# Tuning a minibinder against a bacterial Cache domain protein

The target is a bacterial protein containing a single Cache domain. Its binding site is largely loop, bordered by helix and strand, and mixes lysines, hydrophobic side chains and exposed backbone. The design is a helical minibinder of 92 residues.

Target sequence: MLTRFVKLWMAGLFTLGLMSFPAQAAEHGSANEAKAMVQKAIDAMKKHGVEATVAEINKRDGQYQDRDLYVVVYDMNGKNLAHLNPKMVGKEMFDLTDIDGKFFIRERIELVKAKGKAWQDYKFINPTTKQIEPKSMYVEKFENVIVGCGIYK

Starting binder: MEKVKEKARELLRIEEKYLKGEISYEDLLEEYEKVLDEIEELTKNTKNKKIKPLVGSIISLFAYIIAEIFGALPFVVRRYSKFIKRDLKKLN

In silico complex, binder last:
């Protein structure tokens, strides 16, 4: 008898709770939002130069971050110039592999050399789910750097 | 070459301690970064391309360690431990 009343109460609460969570559906950044983040960085590079824009990105003050979107910058040799985690800045990433052994930074460099801009599929950890998940990164070459912003698929 | 291989074996020991629960995530991060900095210093002027896959595997695991705010997942650490061991064997 007690379990019947608890089930009915929880069912009512569950229905109301679903109607109250529209913002939770926008937890992940979209493909268009990732492109916009990259364009924002490139527009800043055009206005103030690459070095100044890299320094702004590395302030990590929210200008180049939004939810799970963040801007990264590499040189054409695979050195990281800007990253959400300051410990990655300056790392030589050309020989990085994903969990399957794929050299995804080498592929990224080749894509932008060939096409100027592209979407690149790769895998990485999602810190929220604690799972290796498919990601895609919009990447665009500007002068001698690669500007990227990734999304979860 | 031999100094880099010795440091890579030190990283494998640090990884094993973490997997056994003998050190914390914060200790893993700190010790790993220290030894990686030494490896990067030892290899910054090298022309020896044979060492690049090993250094790449080490930096790859470091990227996963720092990306996991909630600790490094044991299965990821185990996977890259295997890659580092494989890459070390290729240097013999």
């Amino acid at each position: 008898m007690l379990t019947r009343f608890v089930k009915l109460w929880m069912a009512g609460l569950f229905t109301l709770g679903l109607m109250s969570f529209p913002a939770q559906a926008a937890e992940h950044g979209s493909a268009n939002e990732a492109k916009a983040m990259v364009q924002k960085a490139i527009d800043a590079m055009k206005k103030h130069g690459v070095e100044a824009t890299v320094a702004e990105i590395n302030k990590r003050d929210g200008q180049y971050q939004d939810r799970d979107l963040y801007v990264v910058v590499y040189d054409m040799n695979g050195k990281n110039l800007a990253h959400l985690n300051p410990k990655m800045v300056g790392k030589e990433m050309f020989d990085l592999t994903d969990i399957d052994g794929k050299f995804f930074i080498r592929e990224r460099i080749e894509l932008v050399k060939a096409k100027g801009k592209a979407w690149q599929d790769y895998k990485f950890i999602n810190p929220t789910t604690k799972q290796i998940e498919p990601k895609s990164m919009y990447v665009e070459k500007f002068e001698n750097v690669i500007v990227g912003c990734g999304i979860y698929k | 070459m031999e100094k880099v291989k010795e440091k890579a074996r030190e990283l494998l020991r640090i990884e094993e301690k973490y997997l056994k629960g003998e050190i914390s995530y914060e200790d893993l991060l700190e010790e790993y970064e220290k030894v990686l900095d030494e490896i990067e210093e030892l290899t910054k002027n090298t022309k020896n391309k044979k060492i690049k896959p090993l250094v790449g595997s080490i930096i790859s695991l470091f990227a996963y360690i720092i990306a996991e705010i909630f600790g490094a997942l044991p299965f990821v650490v185990r996977r890259y431990s295997k890659f580092i061991k494989r890459d070390l064997k290729k240097l013999n």

Each round makes one or more substitutions in the running best, the top binder so far. All structures and changes in binding described here are predictions, with no measurement behind them.

## Round 1: Ile66→Ser

Ile66→Ser, in helix 3, is superior by the score and becomes the running best. Isoleucine lies against target Asn85, Lys87 and Met88, hydrogen bonding to Asn85 through its backbone. Serine gives up that packing and bonds through its hydroxyl, which may suit the polar asparagine.

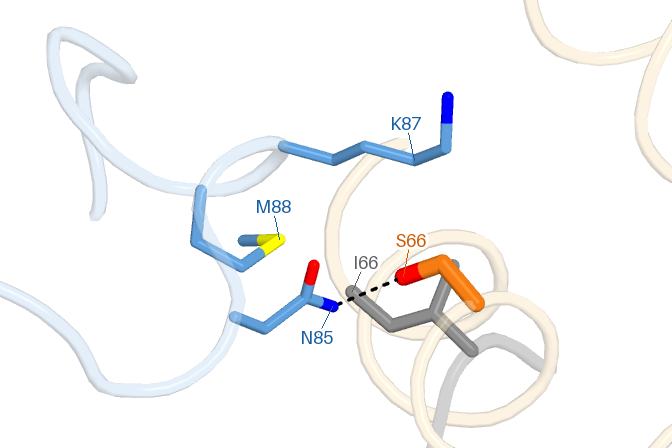
Ile66→Ser, with the old side chain gray, the new one orange, and target Asn85, Lys87 and Met88 blue. Throughout, dashed lines are the polar contacts of just the one model drawn; the text follows the consensus of the predictions, so the two can differ.

## Round 2: Phe70→Leu

Phe70→Leu makes no real difference, so phenylalanine stays. In this binder loop, the ring only grazes target Phe5, and leucine finds no steady partner. The pose shifts, but there seems little contact here to lose.

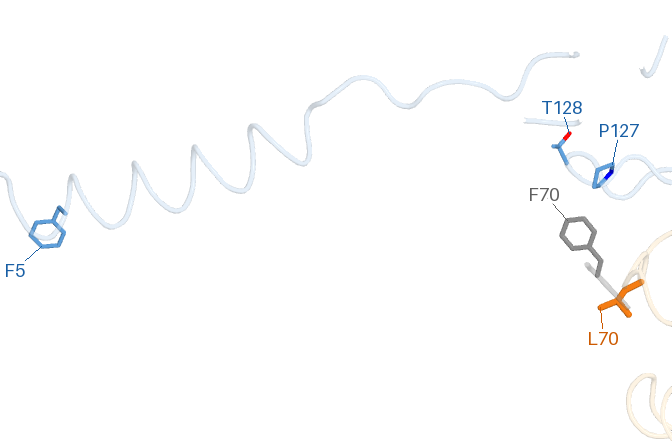
Phe70→Leu, shown with target Phe5, Pro127 and Thr128.

## Round 3: Arg79→Glu

With Arg79→Glu, in helix 4, the modelled interaction gets weaker, and arginine is retained. Both side chains touch target Ile99, but only arginine hydrogen bonds to its backbone. Binder Tyr80 also loses bonds to that loop. A negative charge may be unwelcome near target Asp98 and Asp100.

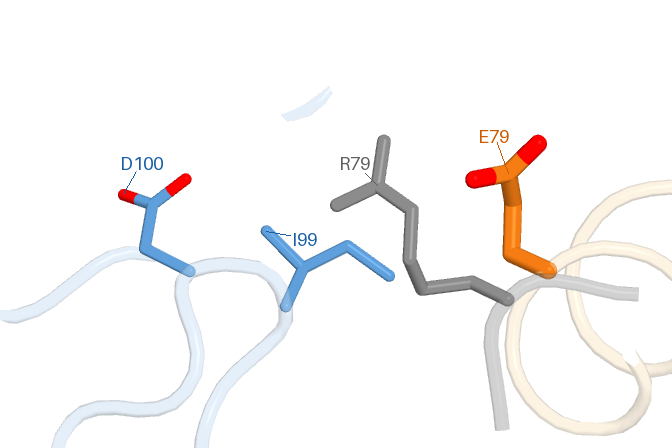
Arg79→Glu beside target Ile99 and Asp100.

## Round 4: Tyr80→Val

Tyr80→Val is far inferior by the score and is dropped. From helix 4, tyrosine rests on target Ile99 and hydrogen bonds to the backbone of Thr97, Asp98 and Ile99. Valine, short and without a hydroxyl, loses those bonds and hardly reaches Ile99.

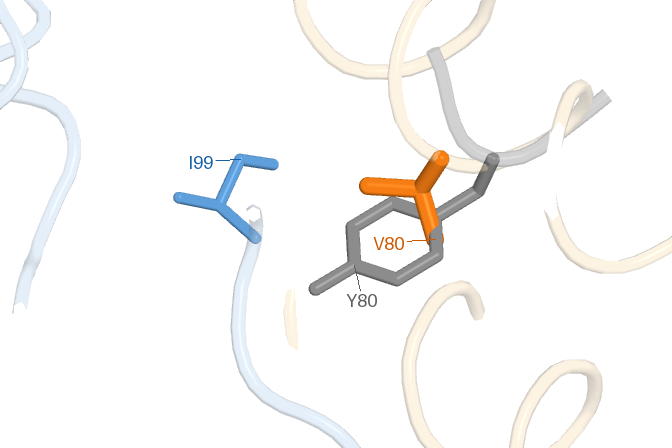
Tyr80→Val near target Ile99, with the old binder overlaid on the new pose.

## Round 5: Tyr80→Asn

Tyr80→Asn makes the modelled interaction much weaker, so tyrosine stays. Asparagine reproduces none of the bonds to the target backbone and only brushes Ile99, while the pose shifts. Polarity is apparently not enough without the ring's reach and surface.

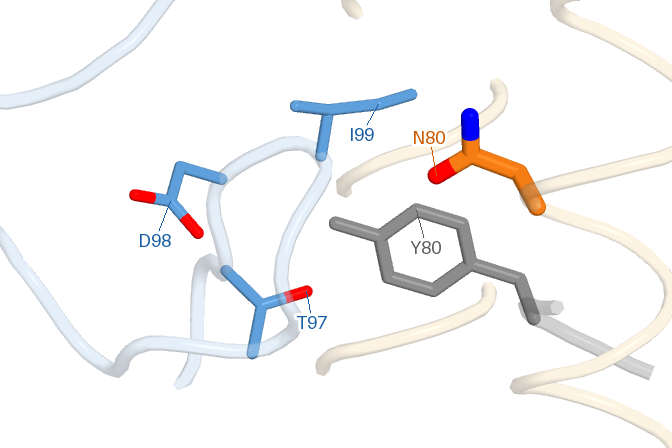
Tyr80→Asn with target Thr97, Asp98 and Ile99.

## Round 6: Phe70→Met

Phe70→Met comes out level with the running best and is not kept. Flexible methionine makes no lasting contact in place of the ring's faint touch on target Phe5, suggesting that the choice of hydrophobic residue matters little here.

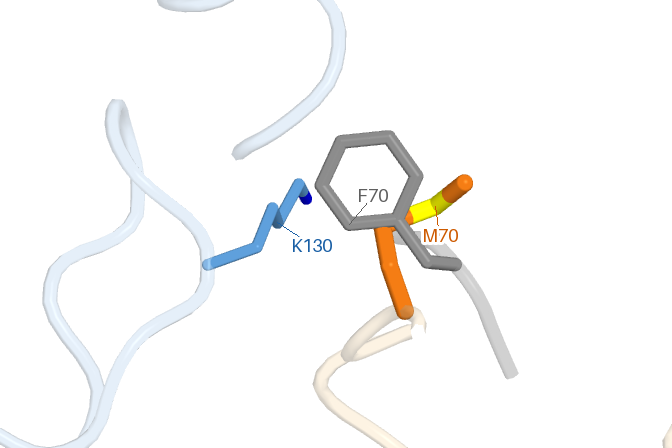
Phe70→Met with target Lys130, the old binder superimposed on the new pose.

## Round 7: Pro53→Val

The modelled interaction gets stronger with valine in place of proline, and Pro53→Val joins Ser66 in the running best. Proline has no steady target contact, whereas valine meets target Phe103. Binder Phe70 also settles against target Phe124 and Ile125. The added packing may help, as may removing a proline from helix 3.

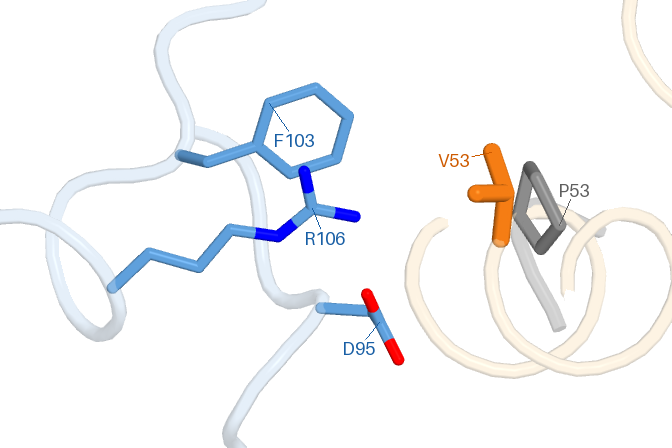
Pro53→Val with target Asp95, Phe103 and Arg106.

## Round 8: Glu40→Leu

Glu40→Leu, in helix 2, is inferior by the score and is set aside. Glutamate forms a salt bridge with target Lys91, while leucine merely skims Glu92. Losing the charge pair probably contributes, though the pose also shifts and binder Phe70 loses its new packing.

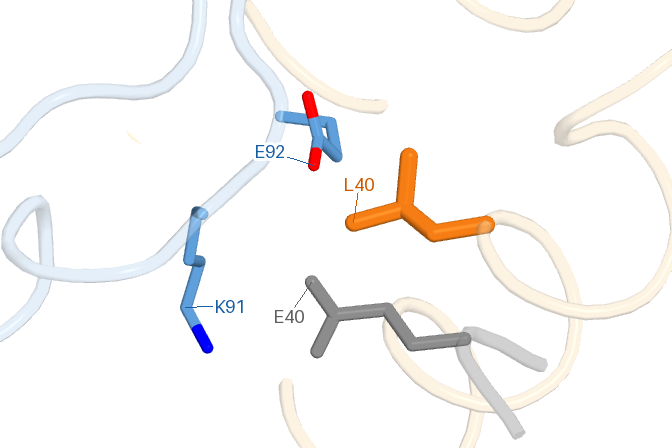
Glu40→Leu beside target Lys91 and Glu92.

## Round 9: Arg79→Lys

Arg79→Lys leaves the score about the same, and arginine stays. Lysine keeps the packing against target Ile99 without the bond to its backbone. Since glutamate also lacks that bond and fares worse, charge seems the more important feature.

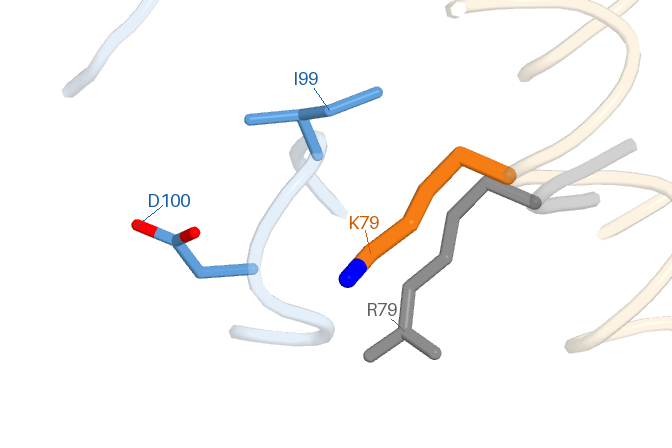
Arg79→Lys beside target Ile99 and Asp100.

## Round 10: Ser66→Phe, Tyr80→Phe and Phe83→Pro

Together, Ser66→Phe, Tyr80→Phe and Phe83→Pro are far inferior by the score and are discarded. The binder cannot be placed reliably, so its new contacts are unknown. The substitutions remove hydroxyls that bond to target Asn85 and the Ile99 loop, and replace a ring lying on Ile99 and Gly101 with a proline that could distort helix 4. Any of these might be responsible.

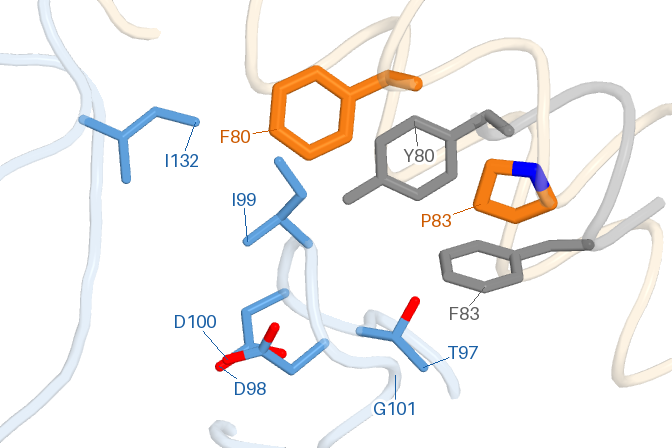
Tyr80→Phe and Phe83→Pro with target Thr97 through Gly101 and Ile132.

## Round 11: Ala63→Glu, Ser66→Ile and Ile69→Leu

Combining Ala63→Glu, Ser66→Ile and Ile69→Leu gives a near tie, and the running best stands. Glutamate keeps alanine's contact with target Met88, adds Phe124 and hydrogen bonds to His83. Binder position 66 trades its bond to target Asn85 for packing, while position 69 moves from target Pro127 to Ile125. Gains and losses may cancel.

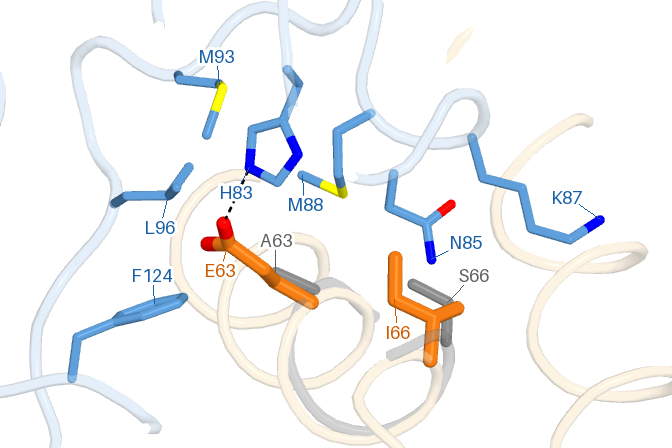
Ala63→Glu and Ser66→Ile among target residues including His83, Asn85, Met88 and Phe124.

## Round 12: Tyr25→Glu

Tyr25→Glu, in helix 2, has little effect on the score and is not adopted. Neither side chain steadily touches the target, which probably explains why the added charge is tolerated.

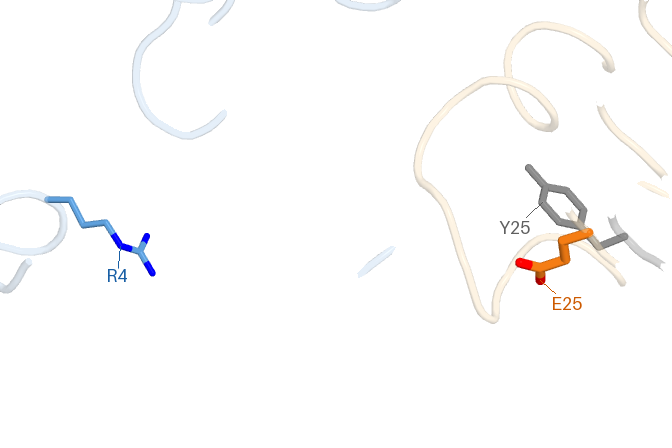
Tyr25→Glu, shown with target Arg4.

## Round 13: Ala63→Leu

After Ala63→Leu, the modelled interaction is essentially unchanged, so alanine remains. Both residues sit against target Met88 from helix 3. There appears to be room for more bulk, but leucine gains no new partner.

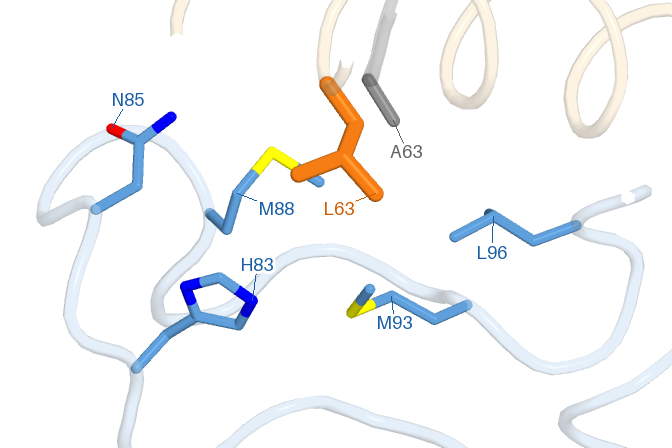
Ala63→Leu among target residues including Met88, Met93 and Leu96.

## Round 14: Tyr25→Leu

Tyr25→Leu scores on a par with the running best and is left out. Like tyrosine and glutamate, leucine makes no stable target contact, consistent with a position outside the interface.

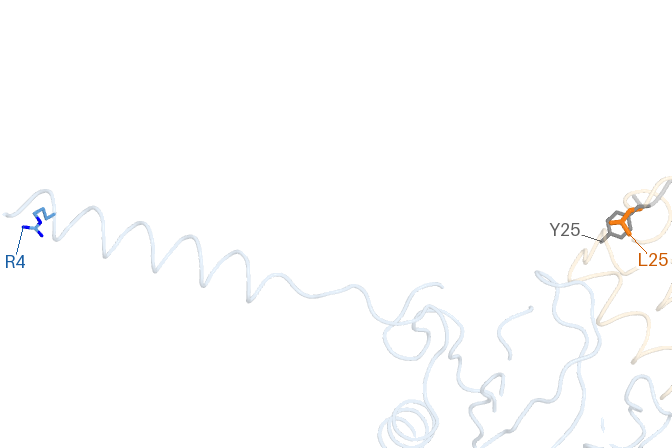
Tyr25→Leu, shown with target Arg4.

## Round 15: Ala67→Ser, Phe70→Glu and Phe83→Trp

With Ala67→Ser, Phe70→Glu and Phe83→Trp, the modelled interaction gets stronger, and all three enter the running best. Where alanine grazes target Asn85, serine lies against Ile125. Glutamate gives up the ring's packing on target Phe124 and Ile125 for a salt bridge with Lys130, and its backbone hydrogen bonds to Lys130 and Gln131. Tryptophan covers target Asp100 in addition to Ile99 and Gly101. Charge pairing and a broader ring are both plausible benefits, but no substitution can be credited alone.

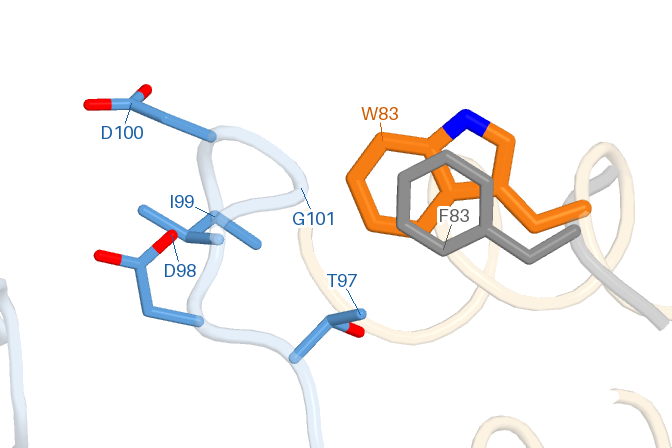
Phe83→Trp with target Thr97 through Gly101.

## Round 16: Ser60→Arg, Glu68→Arg and Phe75→Trp

The variant carrying Ser60→Arg, Glu68→Arg and Phe75→Trp is inferior by the score and goes no further. Binder Arg60 touches target Thr97 but lacks serine's bond to its backbone. Reversing the charge at loop position 68 removes a salt bridge with target Lys130, and the ring at 75 moves from target Ile99 to Ile125 and Ile132. The lost polar contacts may outweigh the new packing, though the effects cannot be separated.

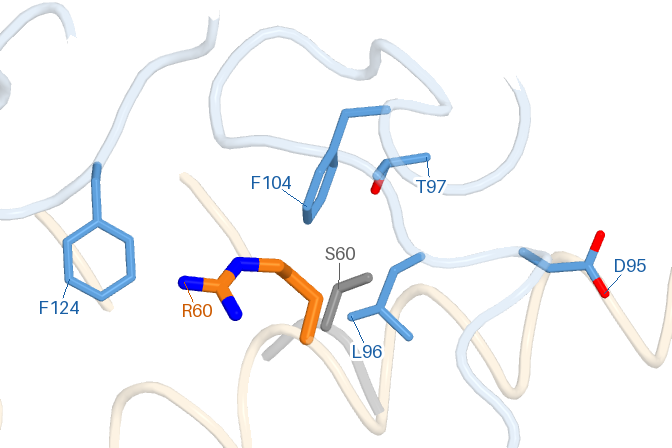
Ser60→Arg among target residues including Asp95, Leu96 and Thr97.

## Round 17: Glu40→Gln, Phe62→Gln and Tyr80→Gln

Glu40→Gln, Phe62→Gln and Tyr80→Gln leave the modelled interaction far weaker, and none is kept. In a shifted pose, binder position 40 exchanges its salt bridge with target Lys91 for a bond to the Glu92 backbone. Position 62 loses nearly all its packing on target Lys87 and Lys91. Position 80 still touches target Ile99 but no longer bonds to Thr97 or Asp98. Earlier rounds make the missing tyrosine a likely contributor, though all three may matter.

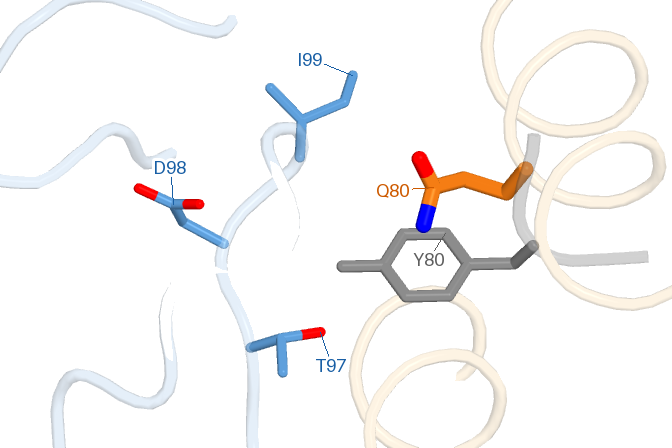
Tyr80→Gln with target Thr97, Asp98 and Ile99.

## The final design

The best design overall comes from round 15 and is far superior to the start by the score. It carries Pro53→Val, Ile66→Ser, Ala67→Ser, Phe70→Glu and Phe83→Trp, and its interface is predicted with confidence.

Final binder: MEKVKEKARELLRIEEKYLKGEISYEDLLEEYEKVLDEIEELTKNTKNKKIKVLVGSIISLFAYISSEIEGALPFVVRRYSKWIKRDLKKLN

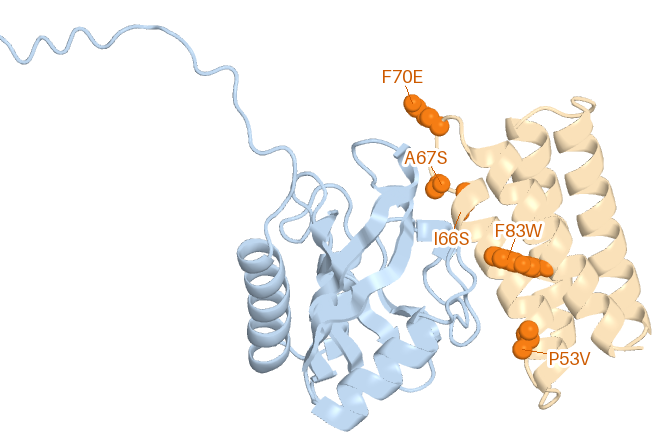
The final complex, with the target pale blue, the binder pale orange and side chains that differ from the start as orange spheres.

## What this target wants

Above all, the predictions favor a grip on the target loop from Thr97 to Gly101. That means tyrosine at binder position 80 to reach the backbone, with arginine or lysine at 79. In the best design, Ser60 adds a hydrogen bond to this loop and Trp83 lays a broad ring across it.

Elsewhere they favor acidic residues facing target lysines: binder Glu40 for Lys91 and, on evidence from combined substitutions only, binder Glu68 and Glu70 for Lys130. Serine at 66 suits target Asn85. Valine is preferred to proline at 53, although its contact with target Phe103 does not persist in the final model. Binder positions 25 and 63 appear tolerant.

The changes to avoid, by these predictions, are a smaller, nonaromatic residue at 80, a negative charge at 79, and removal of the acids that pair with the target's lysines.